# Fitting a nanobody to a bacterial thioredoxin-like domain

The site on this target, a bacterial thioredoxin-like fold domain-containing protein, posed a problem of mixed chemistry. Hydrophobic side chains sat among charged ones on a helix, next to loops rich in small residues. A binder had to cover the nonpolar surface without depriving nearby polar groups of hydrogen-bond partners.

Target sequence: MSKVKVEFINTCSCCEEYGRIIRSVASGHGDKVEVKIYIAGKDFDYLKKYGPVTRGTMIINGEKRLDTLSREIIEKAVTDALARSGD

Starting nanobody: QVKLEESGGGLVQAGGSLRLSCAASERTFITSDVAWFRQAPGAEREFVAVIDSKGGRTYYADSVKGRFTISRDNAKVTVYLQMNNLKREDTAVYFCAVLRRIYTPSGYRLETYWGQGTQVTVSS

This is the structural model for those sequences.
Amino acid sequence: MSKVKVEFINTCSCCEEYGRIIRSVASGHGDKVEVKIYIAGKDFDYLKKYGPVTRGTMIINGEKRLDTLSREIIEKAVTDALARSGD
Amino acid sequence: QVKLEESGGGLVQAGGSLRLSCAASERTFITSDVAWFRQAPGAEREFVAVIDSKGGRTYYADSVKGRFTISRDNAKVTVYLQMNNLKREDTAVYFCAVLRRIYTPSGYRLETYWGQGTQVTVSS
Repeated sequence: MSKVKVEFINTCSCCEEYGRIIRSVASGHGDKVEVKIYIAGKDFDYLKKYGPVTRGTMIINGEKRLDTLSREIIEKAVTDALARSGD
Repeated sequence: QVKLEESGGGLVQAGGSLRLSCAASERTFITSDVAWFRQAPGAEREFVAVIDSKGGRTYYADSVKGRFTISRDNAKVTVYLQMNNLKREDTAVYFCAVLRRIYTPSGYRLETYWGQGTQVTVSS
């Protein structure tokens, strides 16, 4: 079973909460979800993969991008990704 | 407000070289990381290279590593992209971007300031 990879590009103090929510949601799935957090303006490794972002952006498996976030959106995106990987 | 001006683009034969320049209007450039991006027709803007504010750390997209070199001259408020061994797939509009964290009473945010772009065309 391949892991779901969740990346978050944090662009401001206002979106740090989403990073915490993503880690909390991921921890509920044990080793099935891995999380990487980038701090825009300090980490620039994400630029070669994803280019510039203007707001906090969640990326699933290097493909699906979500830049309108809430706890519900994060939970659904992770569980949807896990459902696809489990089959 | 940071104003950026790219220059040095043009038409060049494959295997040739160009040096792009990105000049900034404000001293805040000196405390900011600067990146180059490029965009070919019909494609998304893609990362090329980035240099930190002090010039000690650089990162390159895999497609340009070993051929392109990013550098900065803070006295001239300018960042350069030396492009060697150019290939047809390097044809694009090249943009510089200043990546700056802005601190406010409520926290911080990333602001990205873009130039207008300079065309690079690599012919066979």

All structures and binding effects here were computed, and none was measured. Residues are numbered sequentially along each chain, without an antibody numbering scheme.

At the start, the nanobody's binding loops CDR1 and CDR2 gathered around target Phe44, its framework lay against target Leu47, Lys48, Gly51 and Pro52, and CDR3 reached the regions around target Thr11 and Gly41. Each candidate was made from, and compared with, the best design so far, called the working design.

## 1. Asp52Leu + Tyr103Phe

What Asp52Leu + Tyr103Phe did to predicted binding was strengthen it. In CDR2, Asp52 had rested on target Phe44, and Leu52 did the same, giving the ring a hydrocarbon neighbour in place of a carboxylate. Position 103 in CDR3 made no lasting contact with either side chain. Binder Phe47 also moved from target Leu47 and Lys48 to Gly51 and Pro52. Leucine was the likelier contributor, but the replacements were not separated. Both entered the working design.

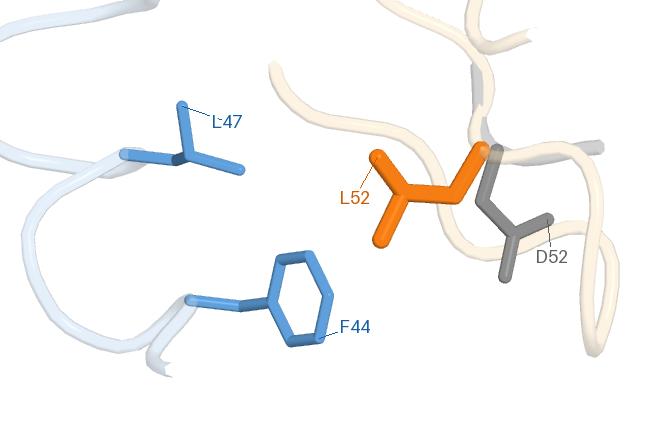
Asp52Leu beside target Phe44 and Leu47, with the old side chain gray, the new one orange and target residues blue. Only one of the repeated predictions is pictured each time, with dashes for its possible hydrogen bonds; the text goes by what most predictions agree on, which may be fewer bonds.

## 2. Tyr59Phe

With Tyr59Phe, the binder was expected to bind about as tightly. Either ring at this CDR2 position lay against target Leu47 and Lys48, suggesting that the hydroxyl contributed little. The working design kept Tyr59.

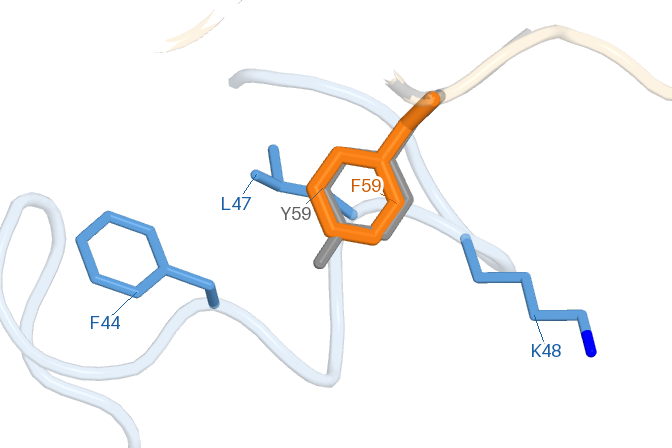
Tyr59Phe with target Phe44, Leu47 and Lys48.

## 3. Tyr59His + Gly107Ser

The Tyr59His + Gly107Ser variant probably bound less strongly, by prediction. Tyr59 had covered target Leu47 and Lys48, while Gly107 in CDR3 grazed target Ser13. Histidine is more polar than tyrosine, and serine restricts the backbone more than glycine, but no reliable pose emerged to show whether either mattered. Neither was kept.

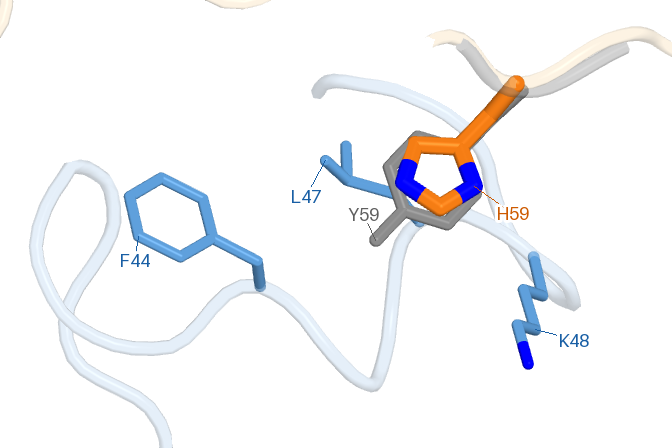
Tyr59His with target Phe44, Leu47 and Lys48.

## 4. Leu52Val + Arg101Leu

Leu52Val + Arg101Leu left predicted binding roughly as it was. Valine still touched target Phe44, and leucine at CDR3 position 101 met target Gly41 as arginine had. Unless opposing effects cancelled, neither the length of Leu52 nor the charge of Arg101 was essential. The working design stayed unchanged.

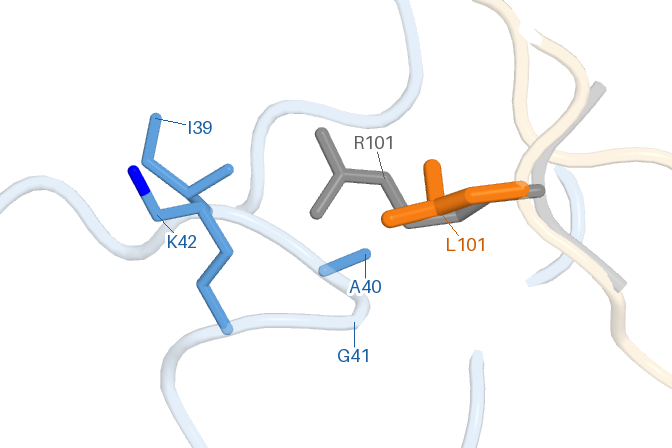
Arg101Leu with target Ile39, Ala40, Gly41 and Lys42.

## 5. Tyr108Ser

With Tyr108Ser, the binder was expected to bind less tightly. Tyr108 in CDR3 had hydrogen-bonded to target Asn10, leaned on Cys12 and Ser13, and made backbone hydrogen bonds with Ser13. The variant could not be placed with confidence. Serine retains a hydroxyl but presumably lacked the reach and surface of the ring, so Tyr108 stayed.

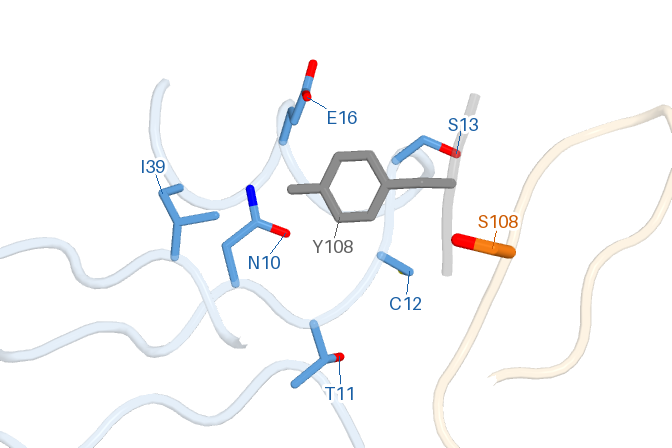
Tyr108Ser with target Asn10, Cys12, Ser13 and Glu16.

## 6. Gly107Asn

The Gly107Asn variant probably bound about as strongly, according to the model. Asparagine turned a glancing contact with target Ser13 into a hydrogen bond, and binder Tyr108 gained contact with target Thr11. A surface hydrogen bond often just replaces one to water, which may explain the lack of benefit. Gly107 was retained.

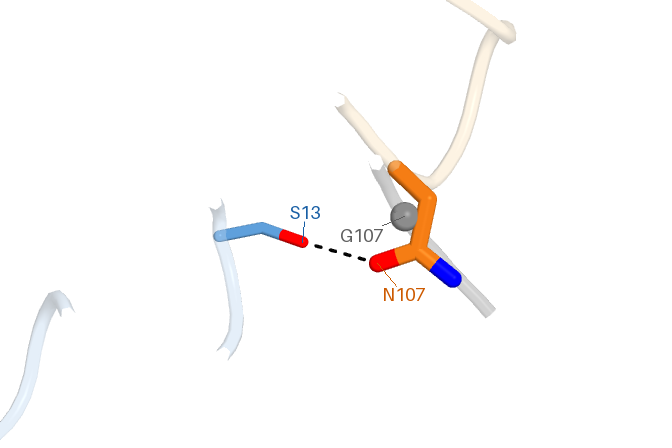
Gly107Asn beside target Ser13.

## 7. Tyr108Val + Leu110Glu

What Tyr108Val + Leu110Glu did to predicted binding was weaken it greatly. Tyr108 had engaged target Asn10, Cys12 and Ser13, while Leu110, also in CDR3, had lain against target Thr11 and paired with its backbone. No dependable pose remained. Losing the ring and putting a charge at a packing position could both have been costly, and the pair was discarded.

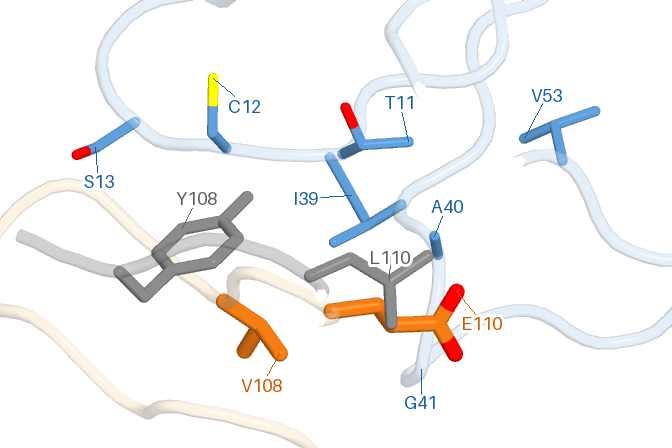
Tyr108Val + Leu110Glu laid onto the earlier pose, with target Thr11, Cys12, Ser13 and Ala40.

## 8. Tyr59Ile

With Tyr59Ile, the binder was expected to bind more tightly. Tyrosine had sat against target Leu47 and Lys48, whereas isoleucine met Phe44 and Asp45. Binder Asp33 regained contact with target Phe44, and framework Phe37 and Phe47 settled on target Leu47, although some contacts at target Gly51 and Pro52 were lost. A branched aliphatic side chain apparently seated the binder better on this helix than a ring did. Ile59 joined the working design.

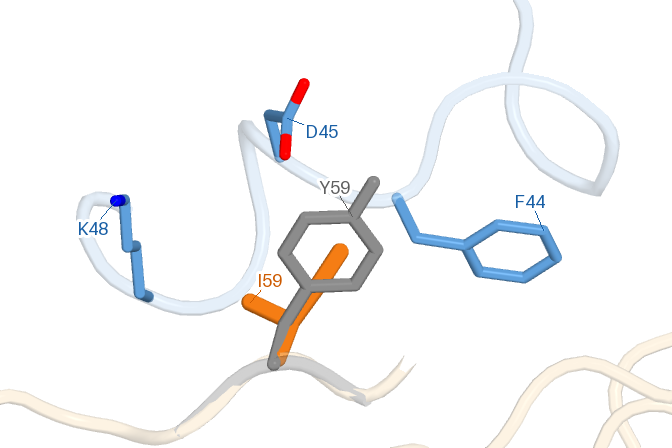
Tyr59Ile with target Phe44, Asp45 and Lys48.

## 9. Leu110Val

The Leu110Val variant probably bound far less strongly, as modelled. Valine kept the backbone hydrogen bond to target Thr11 but no longer packed against that residue, touching Ala40 and Gly41 instead of Thr11 and Ala40. Binder Ile59 lost target Asp45, and Tyr108 lost its packing on target Glu16. A new salt bridge from binder Asp62 to target Lys48 did not compensate. Valine may have been too short for this spot, and Leu110 stayed.

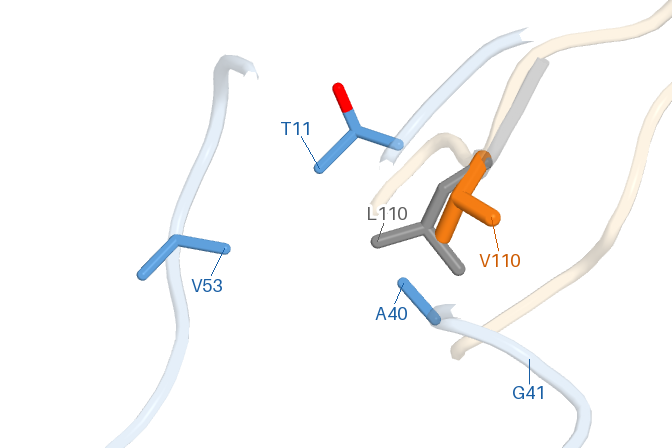
Leu110Val with target Thr11, Ala40, Gly41 and Val53.

## 10. Leu110Thr

Leu110Thr weakened predicted binding. Threonine preserved leucine's contacts with target Thr11 and Ala40 and added hydrogen bonds to their backbones. Those bonds may explain why it fared less badly than the similarly shaped valine, but they seemed a poor substitute for hydrophobic bulk. It was not adopted.

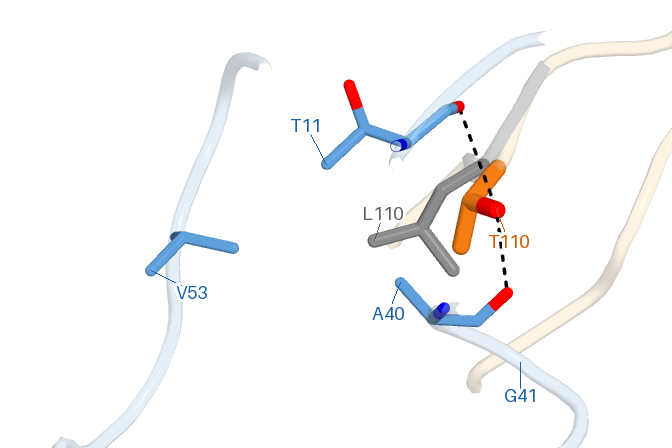
Leu110Thr with target Thr11, Ala40, Gly41 and Val53.

## 11. Arg101Gly + Leu110Phe

With Arg101Gly + Leu110Phe, the binder was expected to bind much less tightly. Arg101 had stretched across target Ile39, Gly41 and Lys42, and glycine held none of these. Phe110 kept leucine's contacts and added target Gly41. Binder Tyr108 gained a hydrogen bond to the backbone of target Ala40 but lost its bond to Asn10 and its packing on Ser13. Either a looser loop or crowding by the new ring could have been responsible. The pair was set aside.

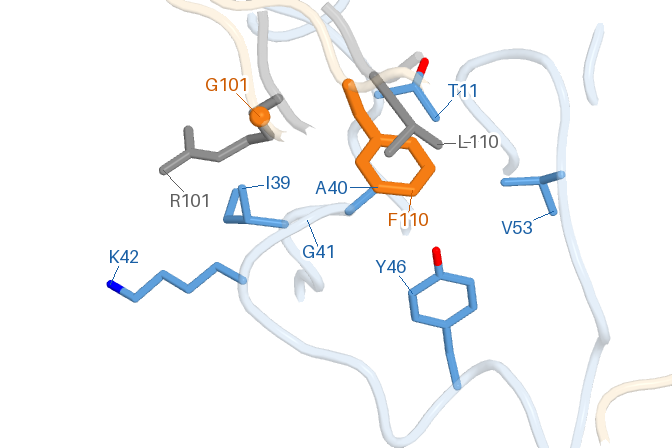
Arg101Gly + Leu110Phe with target Thr11, Ile39, Ala40, Gly41 and Lys42.

## 12. Ile59Phe + Gly107Asp

The Ile59Phe + Gly107Asp variant probably bound less strongly, by prediction. Asp107 hydrogen-bonded to target Ser13, while Phe59 left target Phe44 and Asp45 for Leu47 and Lys48. The pose shifted, and the binder's framework lost target Leu47. This resembled a reversal of candidate 8, pointing to the ring, although a cost from aspartate could not be excluded. Neither was carried forward.

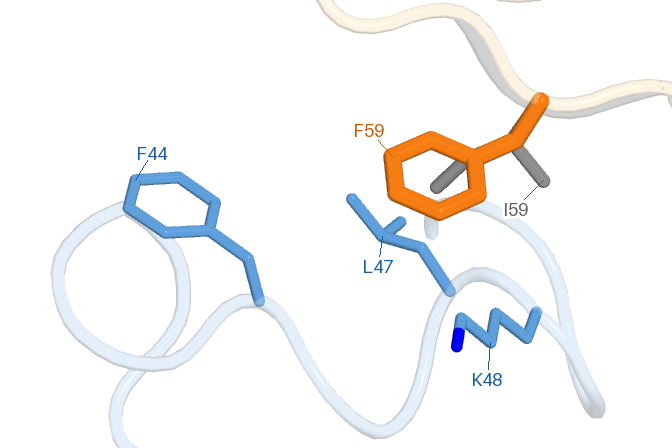
Ile59Phe with target Phe44, Leu47 and Lys48.

## 13. Arg101Tyr

What Arg101Tyr did to predicted binding was leave it about the same. Tyrosine covered target Ala40 and Gly41 in place of Ile39, Gly41 and Lys42, and removed a positive charge near that lysine. The pose also shifted, with binder Phe47 moving from target Leu47 to Gly51 and Pro52. Any relief of repulsion may have been offset by this rearrangement. Arg101 remained.

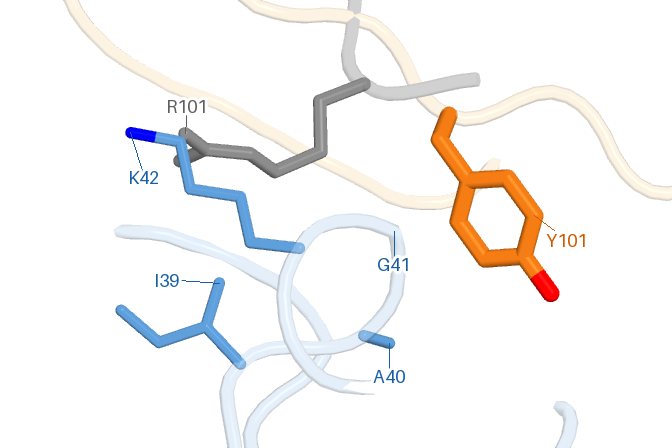
Arg101Tyr with target Ile39, Ala40, Gly41 and Lys42.

## 14. Ile59Val

With Ile59Val, the binder was expected to bind less tightly. Isoleucine had pressed against target Phe44 and Asp45, but valine, one carbon smaller, only brushed Asp45 and Lys48. Reach therefore seemed to matter as well as branching. The working design kept Ile59.

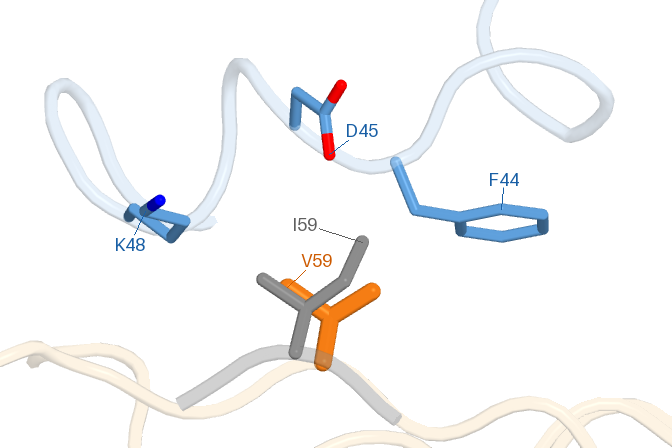
Ile59Val with target Phe44, Asp45 and Lys48.

## 15. Arg101Thr

The Arg101Thr variant probably bound less strongly, according to the model. Threonine kept none of arginine's contacts with target Ile39, Gly41 and Lys42. Binder Val50 also lost target Phe44, and Ile59 lost target Asp45. Since leucine and tyrosine had been tolerated, reaching Gly41 seemed more important than charge. Threonine was not kept.

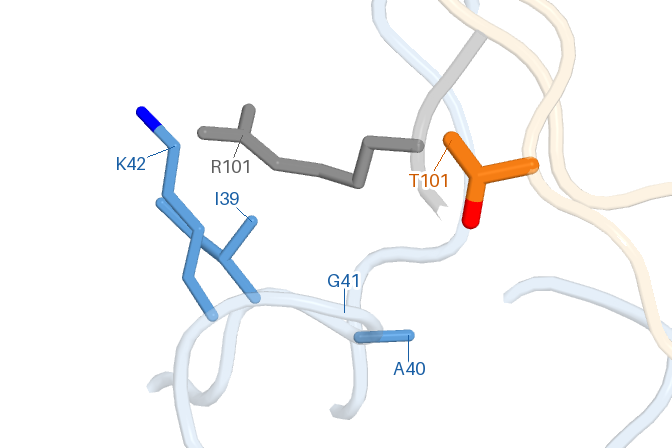
Arg101Thr with target Ile39, Ala40, Gly41 and Lys42.

## 16. Leu110Phe

What Leu110Phe did to predicted binding was strengthen it. Phenylalanine preserved the backbone hydrogen bond to target Thr11 and the packing on Thr11 and Ala40, and extended to Gly41, though binder Ile59 lost target Asp45. The broad ring plausibly covered these small loop residues more fully. This result also implicated Arg101Gly, alone or in combination, in the setback of candidate 11. Phe110 was kept.

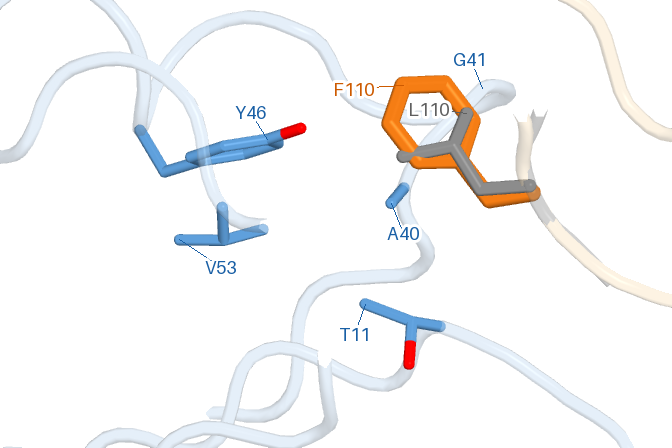
Leu110Phe with target Thr11, Ala40, Gly41, Tyr46 and Val53.

## The final design

Candidate 16 was the best overall, carrying Asp52Leu + Tyr59Ile + Tyr103Phe + Leu110Phe. Its predicted binding was far stronger than that of the starting nanobody, with moderate confidence in the modelled interface.

Final sequence: QVKLEESGGGLVQAGGSLRLSCAASERTFITSDVAWFRQAPGAEREFVAVILSKGGRTIYADSVKGRFTISRDNAKVTVYLQMNNLKREDTAVYFCAVLRRIFTPSGYRFETYWGQGTQVTVSS

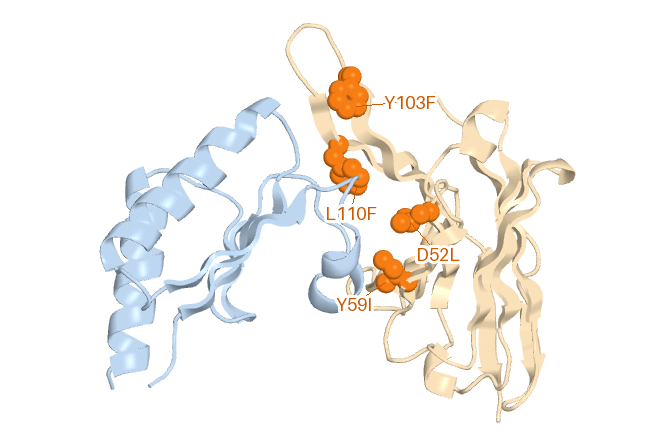
The final complex, with the target pale blue, the binder pale orange and the side chains that differ from the start as orange spheres.

## What the target wanted from a binder

On the helix, the predictions favored nonpolar packing around target Phe44. Isoleucine did best at binder position 59, and leucine or valine appeared suitable at 52. In the final model, binder Asp33, Val50 and Leu99 also surrounded that ring, and binder Arg57 formed a salt bridge with target Asp45. Framework Phe37, Phe47 and Trp114 together covered target Leu47, Lys48 and Pro52.

In CDR3, the predictions favored tyrosine at 108 against target Asn10, Cys12, Ser13 and Glu16. Position 110 called for a large hydrophobic side chain, best of all phenylalanine, over target Thr11, Ala40 and Gly41. Position 101 seemed to need enough length to reach target Gly41, with or without a charge.

They disfavored short side chains at 101, 108 and 110, and valine or a ring in place of Ile59. Extra hydrogen bonds from 107 or 110 brought no predicted gain, so preserving close packing was the better guide at this site.